A binder for this site on the ribosome hibernation promoting factor of Planctomycetota faces a mixed chemical problem. The target's strands present greasy side chains among acidic and basic ones, with a loop and helical residues alongside. The binder has to cover the nonpolar surface while accommodating charges of both signs and finding partners for exposed backbone groups.

The target sequence is: MNSPMKINTIARHVELTQTIEEYVMKKAERLPRYFDRIESIEIIIDKSHHDFEIEVISYIEHGDPIVARSESQDMYACIDQCMDRAVRQLSDHKSRLQDRKHNTGS

The starting nanobody is: QVQLQESGGGLVQAGGSLRLSCAASGRNISDFLSGWFRQAPGKEREFVATVSRKRGNPVYADFVKGRFTLSRDNAKNMVYLQMNSLKPEDTAVYYCGADEDSEGVLSADDMDYWGQGTQVTVSS

Predicted starting complex, target first:
Amino acid sequence: MNSPMKINTIARHVELTQTIEEYVMKKAERLPRYFDRIESIEIIIDKSHHDFEIEVISYIEHGDPIVARSESQDMYACIDQCMDRAVRQLSDHKSRLQDRKHNTGS
Amino acid sequence: QVQLQESGGGLVQAGGSLRLSCAASGRNISDFLSGWFRQAPGKEREFVATVSRKRGNPVYADFVKGRFTLSRDNAKNMVYLQMNSLKPEDTAVYYCGADEDSEGVLSADDMDYWGQGTQVTVSS
């Protein structure tokens, strides 16, 4: 059994329902599929006026953290958009690391 | 455009403390992802601590977590780094950095603006 990855969700100026918390957790648990050196994930959900702001921070083993961010007036859309951005950033980071090995070491 | 100026560096014995300050001018620092990076001789500039715009939590590099505390004073347009329990390995030029884009890899390559740096030297 692999070491469990820590996922922490912080809500600011908004109360999250159990349904939203479970939705966020379910989405975040999929992130390691796209890059396997994630040590932990922190998700910050904030509300300002009419907009939700979401940050997904992926803490990388032996690397710099990767931050995805989204804003929307629709909470579920905001979560989906932010998670899609996190997936893209993790996949791009993996590709950049693989390209660096080919370009610099070989 | 934003201008950044660091201060508070100096010589300190191992185990000591320093507080770095970054004064921003031209624009509000809270409009940026901002924080601290460091560069030792012969090494690349590396992430130390940042905070996203307005309401984000501080993010710390693994090697400094627990010893350093980042804070921001929006009224004074300042970002601070309280460094405790300093080690010789912390010796570096510390730079205040800011990025207009609040997402992506937290690396020096992604920062849009830099200060001139302040030297921190930790003697054993």

Numbering runs sequentially along each chain and follows no antibody scheme. All structures and outcomes here are computed, with each change in binding inferred from a model's assessment of the interface, and nothing is measured.

At the start, the binder's CDR2 lies across the target's strands, where its V59 rests on the target's I57, Y59 and P65. The binder's framework residue F47 also meets P65. In CDR3, the binder's E103 forms a salt bridge with the target's R85, while G104 and L106 make backbone hydrogen bonds to the target's V67 and P65. Every edit is to the binder, and each trial is compared with the parent, the best design so far.

Trial 1 combines G104K and L106I in CDR3, and predicted binding is weaker. Both parent residues pair with the target's backbone, and the leucine also packs against the target's P65 and V67. The variant has no reliable placement, so its contacts cannot be read. Replacing glycine and moving a side-chain branch closer to the backbone could each disturb this pairing.

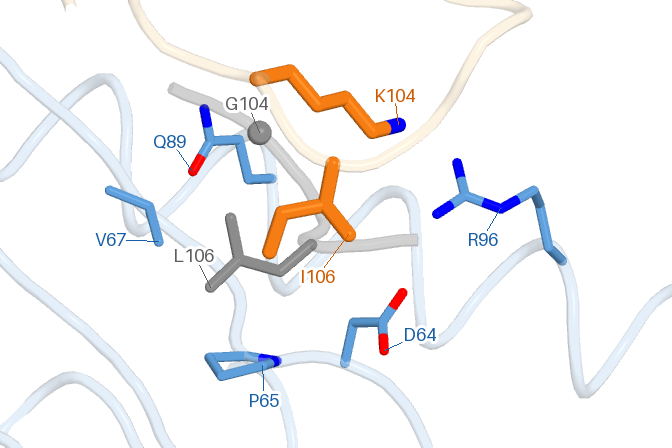
L106I and G104K near the target's D64, P65 and V67, with old side chains in gray, new ones in orange and target residues in blue. Here and below, any dashes link polar atoms that lie close in one sampled model; the description keeps to bonds found in a majority of the models.

Trial 2 pairs R53D in CDR2 with L106M, giving weaker predicted binding. The binder's R53 sits near the target's R69, so aspartate might seem a way to turn repulsion into attraction, while methionine keeps position 106 nonpolar. Yet the model finds no convincing pose, and the two effects cannot be separated.

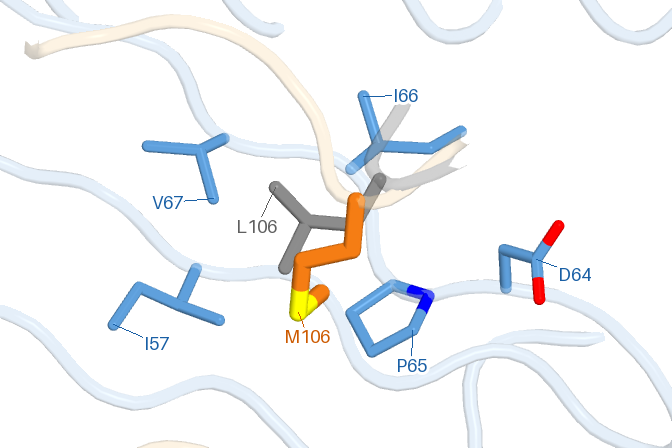
L106M, laid onto the parent's pose, beside the target's I57, P65 and V67.

Trial 3 makes L106H alone, and predicted binding weakens. The leucine's packing on the target's P65 and V67 gives way to an uncertain pose. Because this edit is isolated, it says something specific: a flat, polar ring seems a poor substitute for leucine on this nonpolar patch.

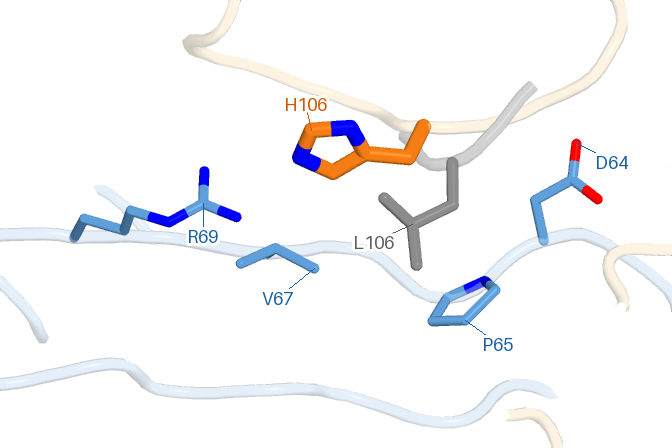
L106H with the target's D64, P65, V67 and R69.

In trial 4, D109S in CDR3 weakens predicted binding. The aspartate has no lasting contact with the target, but the serine variant cannot be placed with confidence. Contacts do not explain this result, although the aspartate may help shape the binder's own loop.

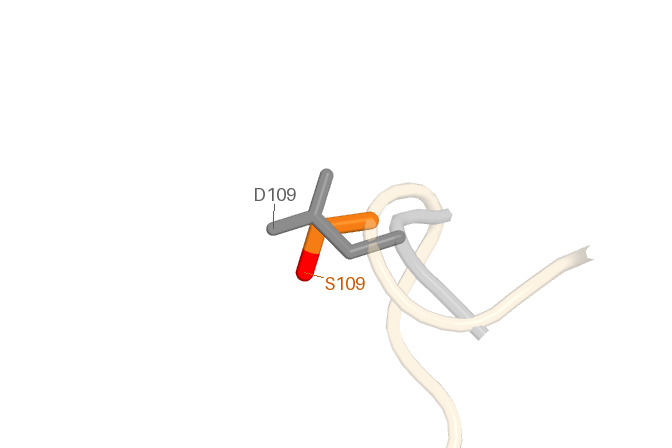
D109S, with no target residue near enough to be drawn.

Trial 5 brings S52N, R53Q and N57E into CDR2 and V105H into CDR3. Binding is predicted to be weaker. In the parent, S52 hydrogen-bonds to the target's E55, N57 hydrogen-bonds to its R12 and lies against its I44, and V105 packs on its I66. The edits make CDR2 more negative beside several target acids, a possible cost, but there is no dependable pose in which to check this.

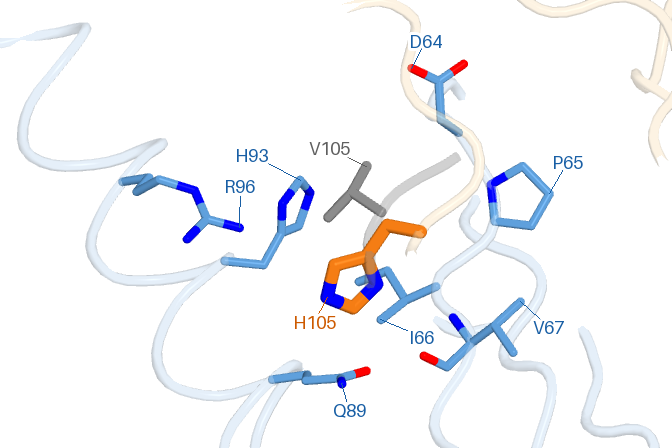
V105H, superimposed on the parent's pose, near the target's P65, I66, Q89 and H93.

Trial 6 makes R55F, E103Y, G104E and L106V, and predicted binding comes out weaker. The binder gives up the charges behind its salt bridges from R55 to the target's D46 and from E103 to the target's R85. Both backbone-pairing residues of CDR3 change too. With the pose unresolved, no single edit can take the blame.

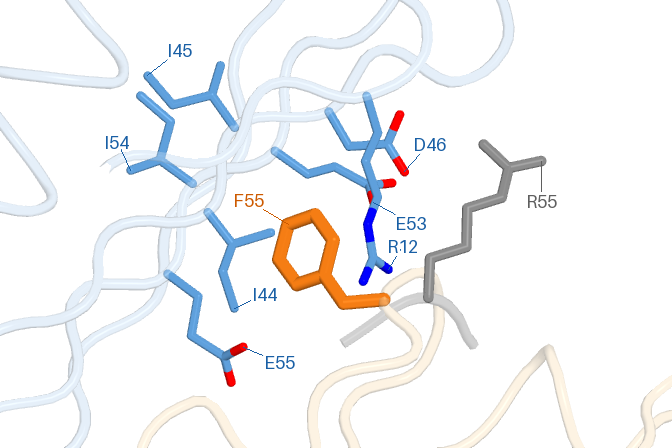
R55F among the target's R12, I44, D46, E53 and E55.

With S102T and L106D, trial 7 yields weaker predicted binding. Threonine retains a hydroxyl like the one through which the binder's S102 can hydrogen-bond to the target's R69. Aspartate is the harsher change, putting a charge where leucine covers the target's P65 and V67. That is a plausible cause, though the variant's placement is uncertain.

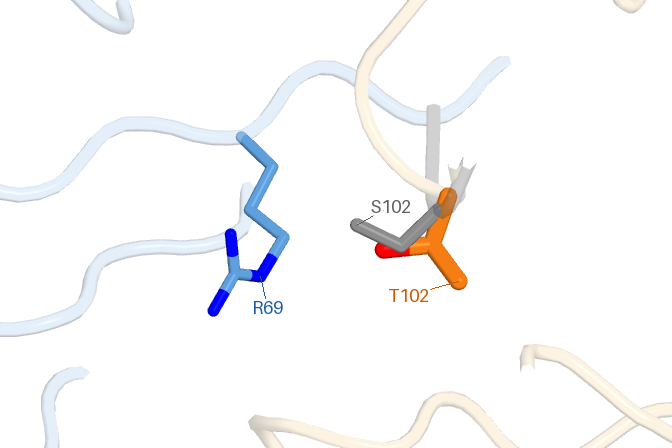
S102T, laid onto the parent's pose, next to the target's R69.

Trial 8 combines P58I, S102Y, G104N and L106D, and the prediction is for weaker binding. The binder's P58, in CDR2, only grazes the target's Y59. The other edits add bulk near the target's R69, replace the glycine paired with its V67 and put a charge in the leucine's place. Any of these could contribute, and no trustworthy pose emerges.

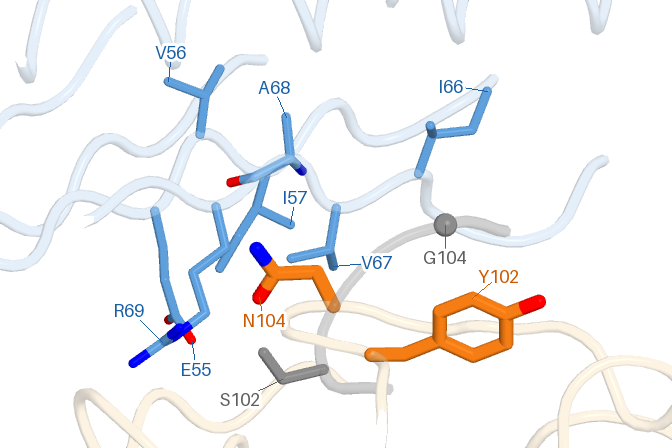
S102Y and G104N, superimposed on the parent's pose, near the target's I57, V67, A68 and R69.

Trial 9 makes F32Y in CDR1 and V105S in CDR3, and predicted binding is stronger. Neither aromatic residue at position 32 holds a steady target contact. Valine's packing on the target's I66 becomes a light touch by serine on D64, P65 and I66. These contacts offer no clear reason for the gain, but they suggest that the valine's packing is dispensable. Both edits are carried forward.

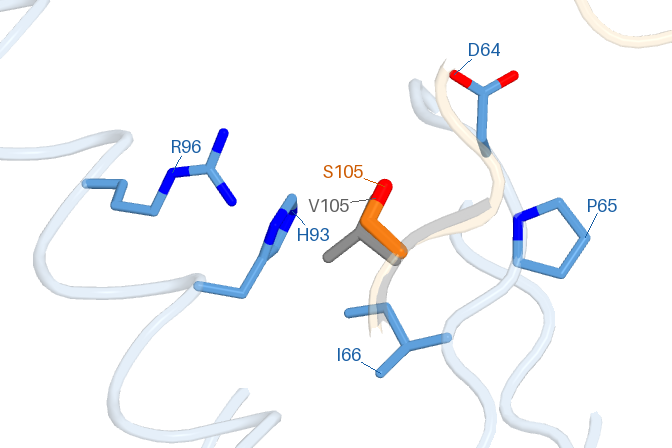
V105S beside the target's D64, P65, I66 and H93.

In trial 10, R53K, R55S, S102G and D110N together make predicted binding much stronger. The binder's K53 remains near the like charge of the target's R69 but now packs against that residue. Its R55, which in this parent forms salt bridges with the target's D46 and E53, becomes a serine that merely brushes the area. In CDR3, position 102 touches the target lightly before and after, position 110 has no steady contact either way, and the binder's S107 gains packing on the target's D64.

Smaller side chains may let the loops settle closer, although no edit is isolated. The gain comes despite the lost salt bridges, a reminder that exposed charge pairs compete with water and can be worth little. This variant becomes the parent.

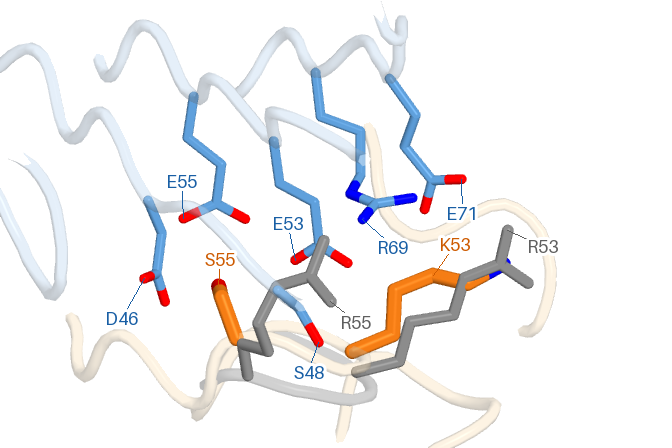
R55S and R53K with the target's D46, E53, E55, R69 and E71.

Trial 11 alters CDR3 with D101N, G102A, G104Y and L106K. Predicted binding is far weaker. The parent's D101 and G102 only skim the target around R69, whereas G104 and L106 pair with its backbone. A large ring in place of glycine and a charge in place of leucine are the likelier culprits, but the model cannot settle on a pose.

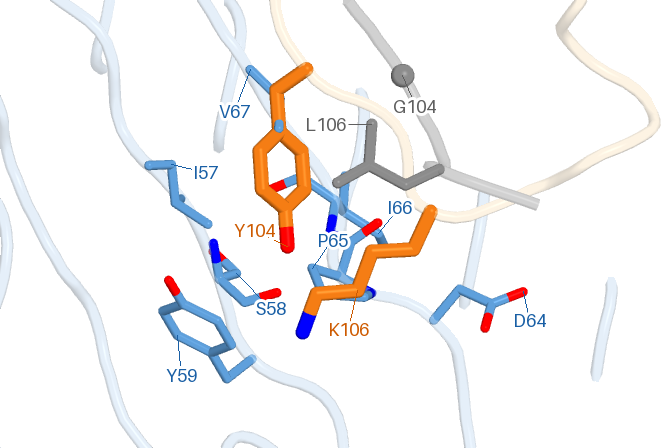
G104Y and L106K, laid onto the parent's pose, near the target's I57, Y59, P65 and V67.

Trial 12 tests D99L in CDR3 by itself, and predicted binding strengthens. Neither residue contacts the target consistently, but the binder's E103 regains the packing on the target's A68 that it has in the starting design. The effect therefore looks indirect, perhaps through the shape of the loop or the removal of a negative charge. L99 joins the parent.

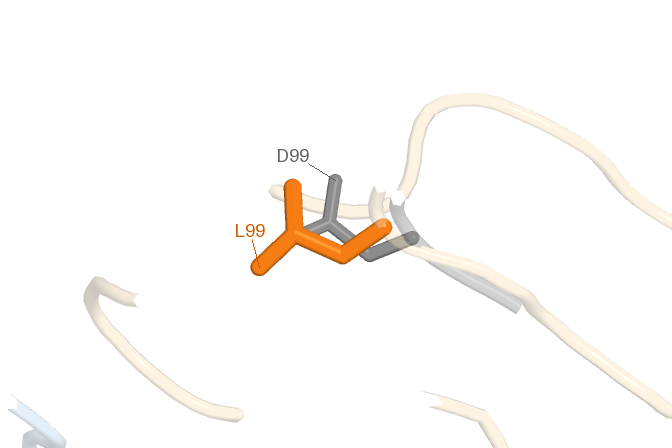
D99L, with no target residue close enough to appear.

Trial 13 makes S52G, S55Y, N57R and L106I, leaving predicted binding much weaker. Glycine loses the hydrogen bond from the binder's S52 to the target's E55. Tyrosine bonds to E55 itself and packs on the target's I44, but the backbone hydrogen bond that the binder's S55 makes to the target's E53 in this parent disappears. Arginine leaves I44 for the target's I10 and approaches the like charge of its R12. Isoleucine keeps the backbone bond to the target's P65 but loses packing on V67, which the binder's L33 now meets. The new contacts apparently do not repay the losses.

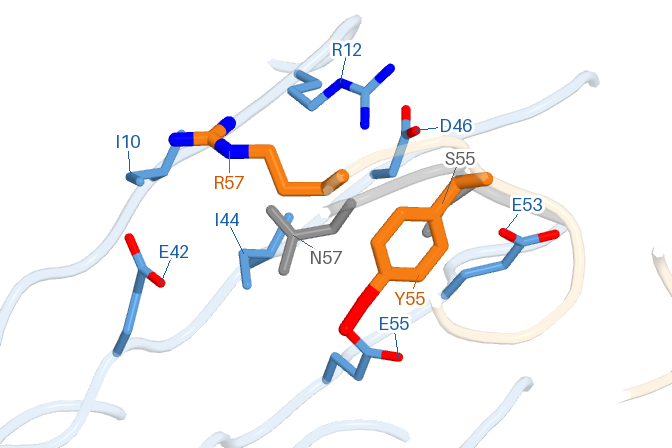
S55Y and N57R among the target's I10, R12, I44, E53 and E55.

For S52R and N57H in trial 14, predicted binding is far weaker. Arginine replaces the serine's hydrogen bond to the target's E55 with a salt bridge, and histidine packs on the target's I44 as asparagine does. Both look reasonable locally, but the binder's V59 loses its packing on the target's P65. The larger residues may be shifting CDR2 out of its seat.

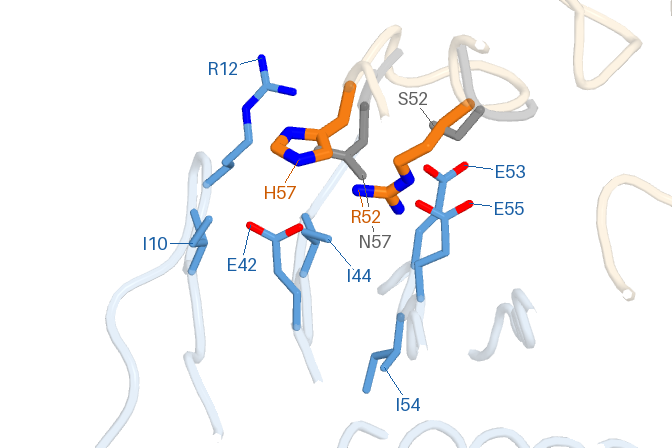
N57H and S52R near the target's R12, I44, E53 and E55.

Trial 15 combines S52K, S55H, V59I and S107D, and binding is predicted to be much weaker. Lysine forms a salt bridge with the target's E55, but histidine loses the backbone bond to its E53. Isoleucine holds the target's I57 and Y59 while letting go of P65. The binder's D107 still packs on the target's D64, now acid against acid, and the binder's framework D62 comes near the target's E39. Poorer fit and charge repulsion probably both contribute.

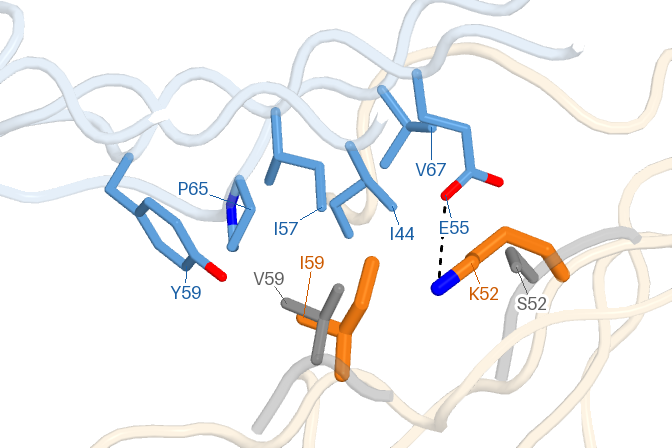
V59I and S52K with the target's E55, I57, Y59 and P65.

Trial 16 isolates K53D, and predicted binding becomes far weaker. Aspartate keeps the packing on the target's R69 and turns a like-charge pairing into a salt bridge. The binder's S55 also gains a hydrogen bond to the target's E55, and its E103 packs on R69. However, the backbone hydrogen bond that the parent's K53 makes to R69 is lost. That bond may matter more, or a positive residue may better suit the wider neighborhood of the target's E53, E55 and E71. The nearest charge alone is a poor guide.

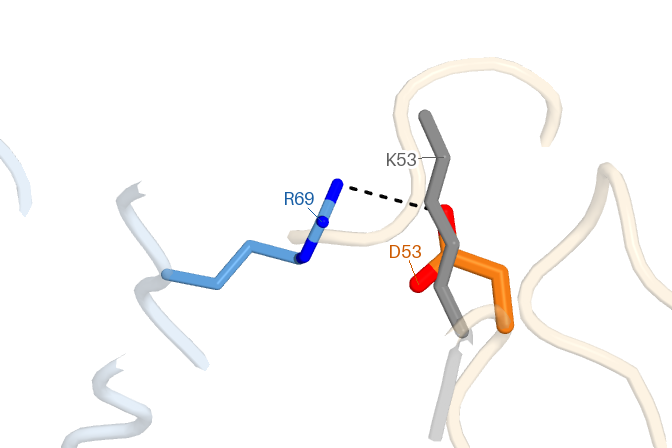
K53D beside the target's R69.

The best design overall comes from trial 12 and carries F32Y, R53K, R55S, D99L, S102G, V105S and D110N. Its interface is confidently modelled, and its predicted binding is much stronger than that of the starting design.

Its sequence is: QVQLQESGGGLVQAGGSLRLSCAASGRNISDYLSGWFRQAPGKEREFVATVSKKSGNPVYADFVKGRFTLSRDNAKNMVYLQMNSLKPEDTAVYYCGALEDGEGSLSADNMDYWGQGTQVTVSS

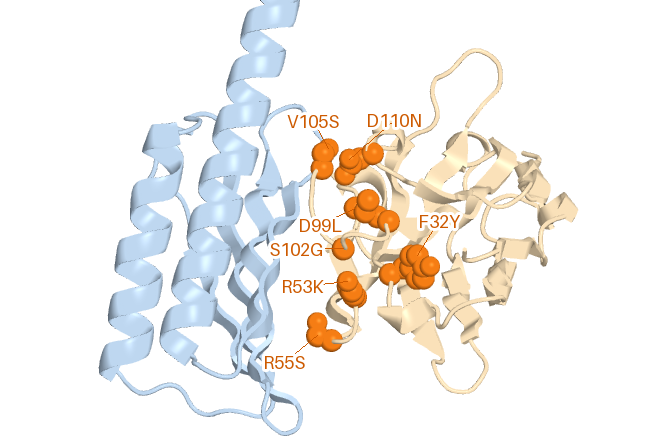
The whole final complex, with the target in pale blue, the binder in pale orange and side chains that differ from the start as orange spheres.

For this target, the predictions favor backbone pairing supported by close nonpolar packing. The binder's G104 and L106 pair with the target's V67 and P65, and its F47, V59 and L106 cover the patch formed by the target's I57, Y59, P65 and V67. Leucine at 106 has direct support from a single edit, while glycine at 104 and valine at 59 are replaced only in combinations. The binder's E103 supplies an acid for the target's R85, and its S107 offers a small, neutral neighbor to the target's D64.

In CDR2, the predictions favor serines at 52 and 55, bonding to the target's E55 and E53, and a modest asparagine at 57 against the target's I44. Lysine suits binder position 53 despite the target's R69, and the binder's K54 forms a salt bridge with the target's E71. Away from the contacts, leucine is preferred to aspartate at binder position 99, and aspartate to serine at 109. The changes to avoid are polar or charged residues at 106, an acid at 53 and, less certainly, bulk at 52, 55 or 104 or an acid at 107. Above all, the predictions discourage gaining a salt bridge at the price of backbone hydrogen bonds or snug packing.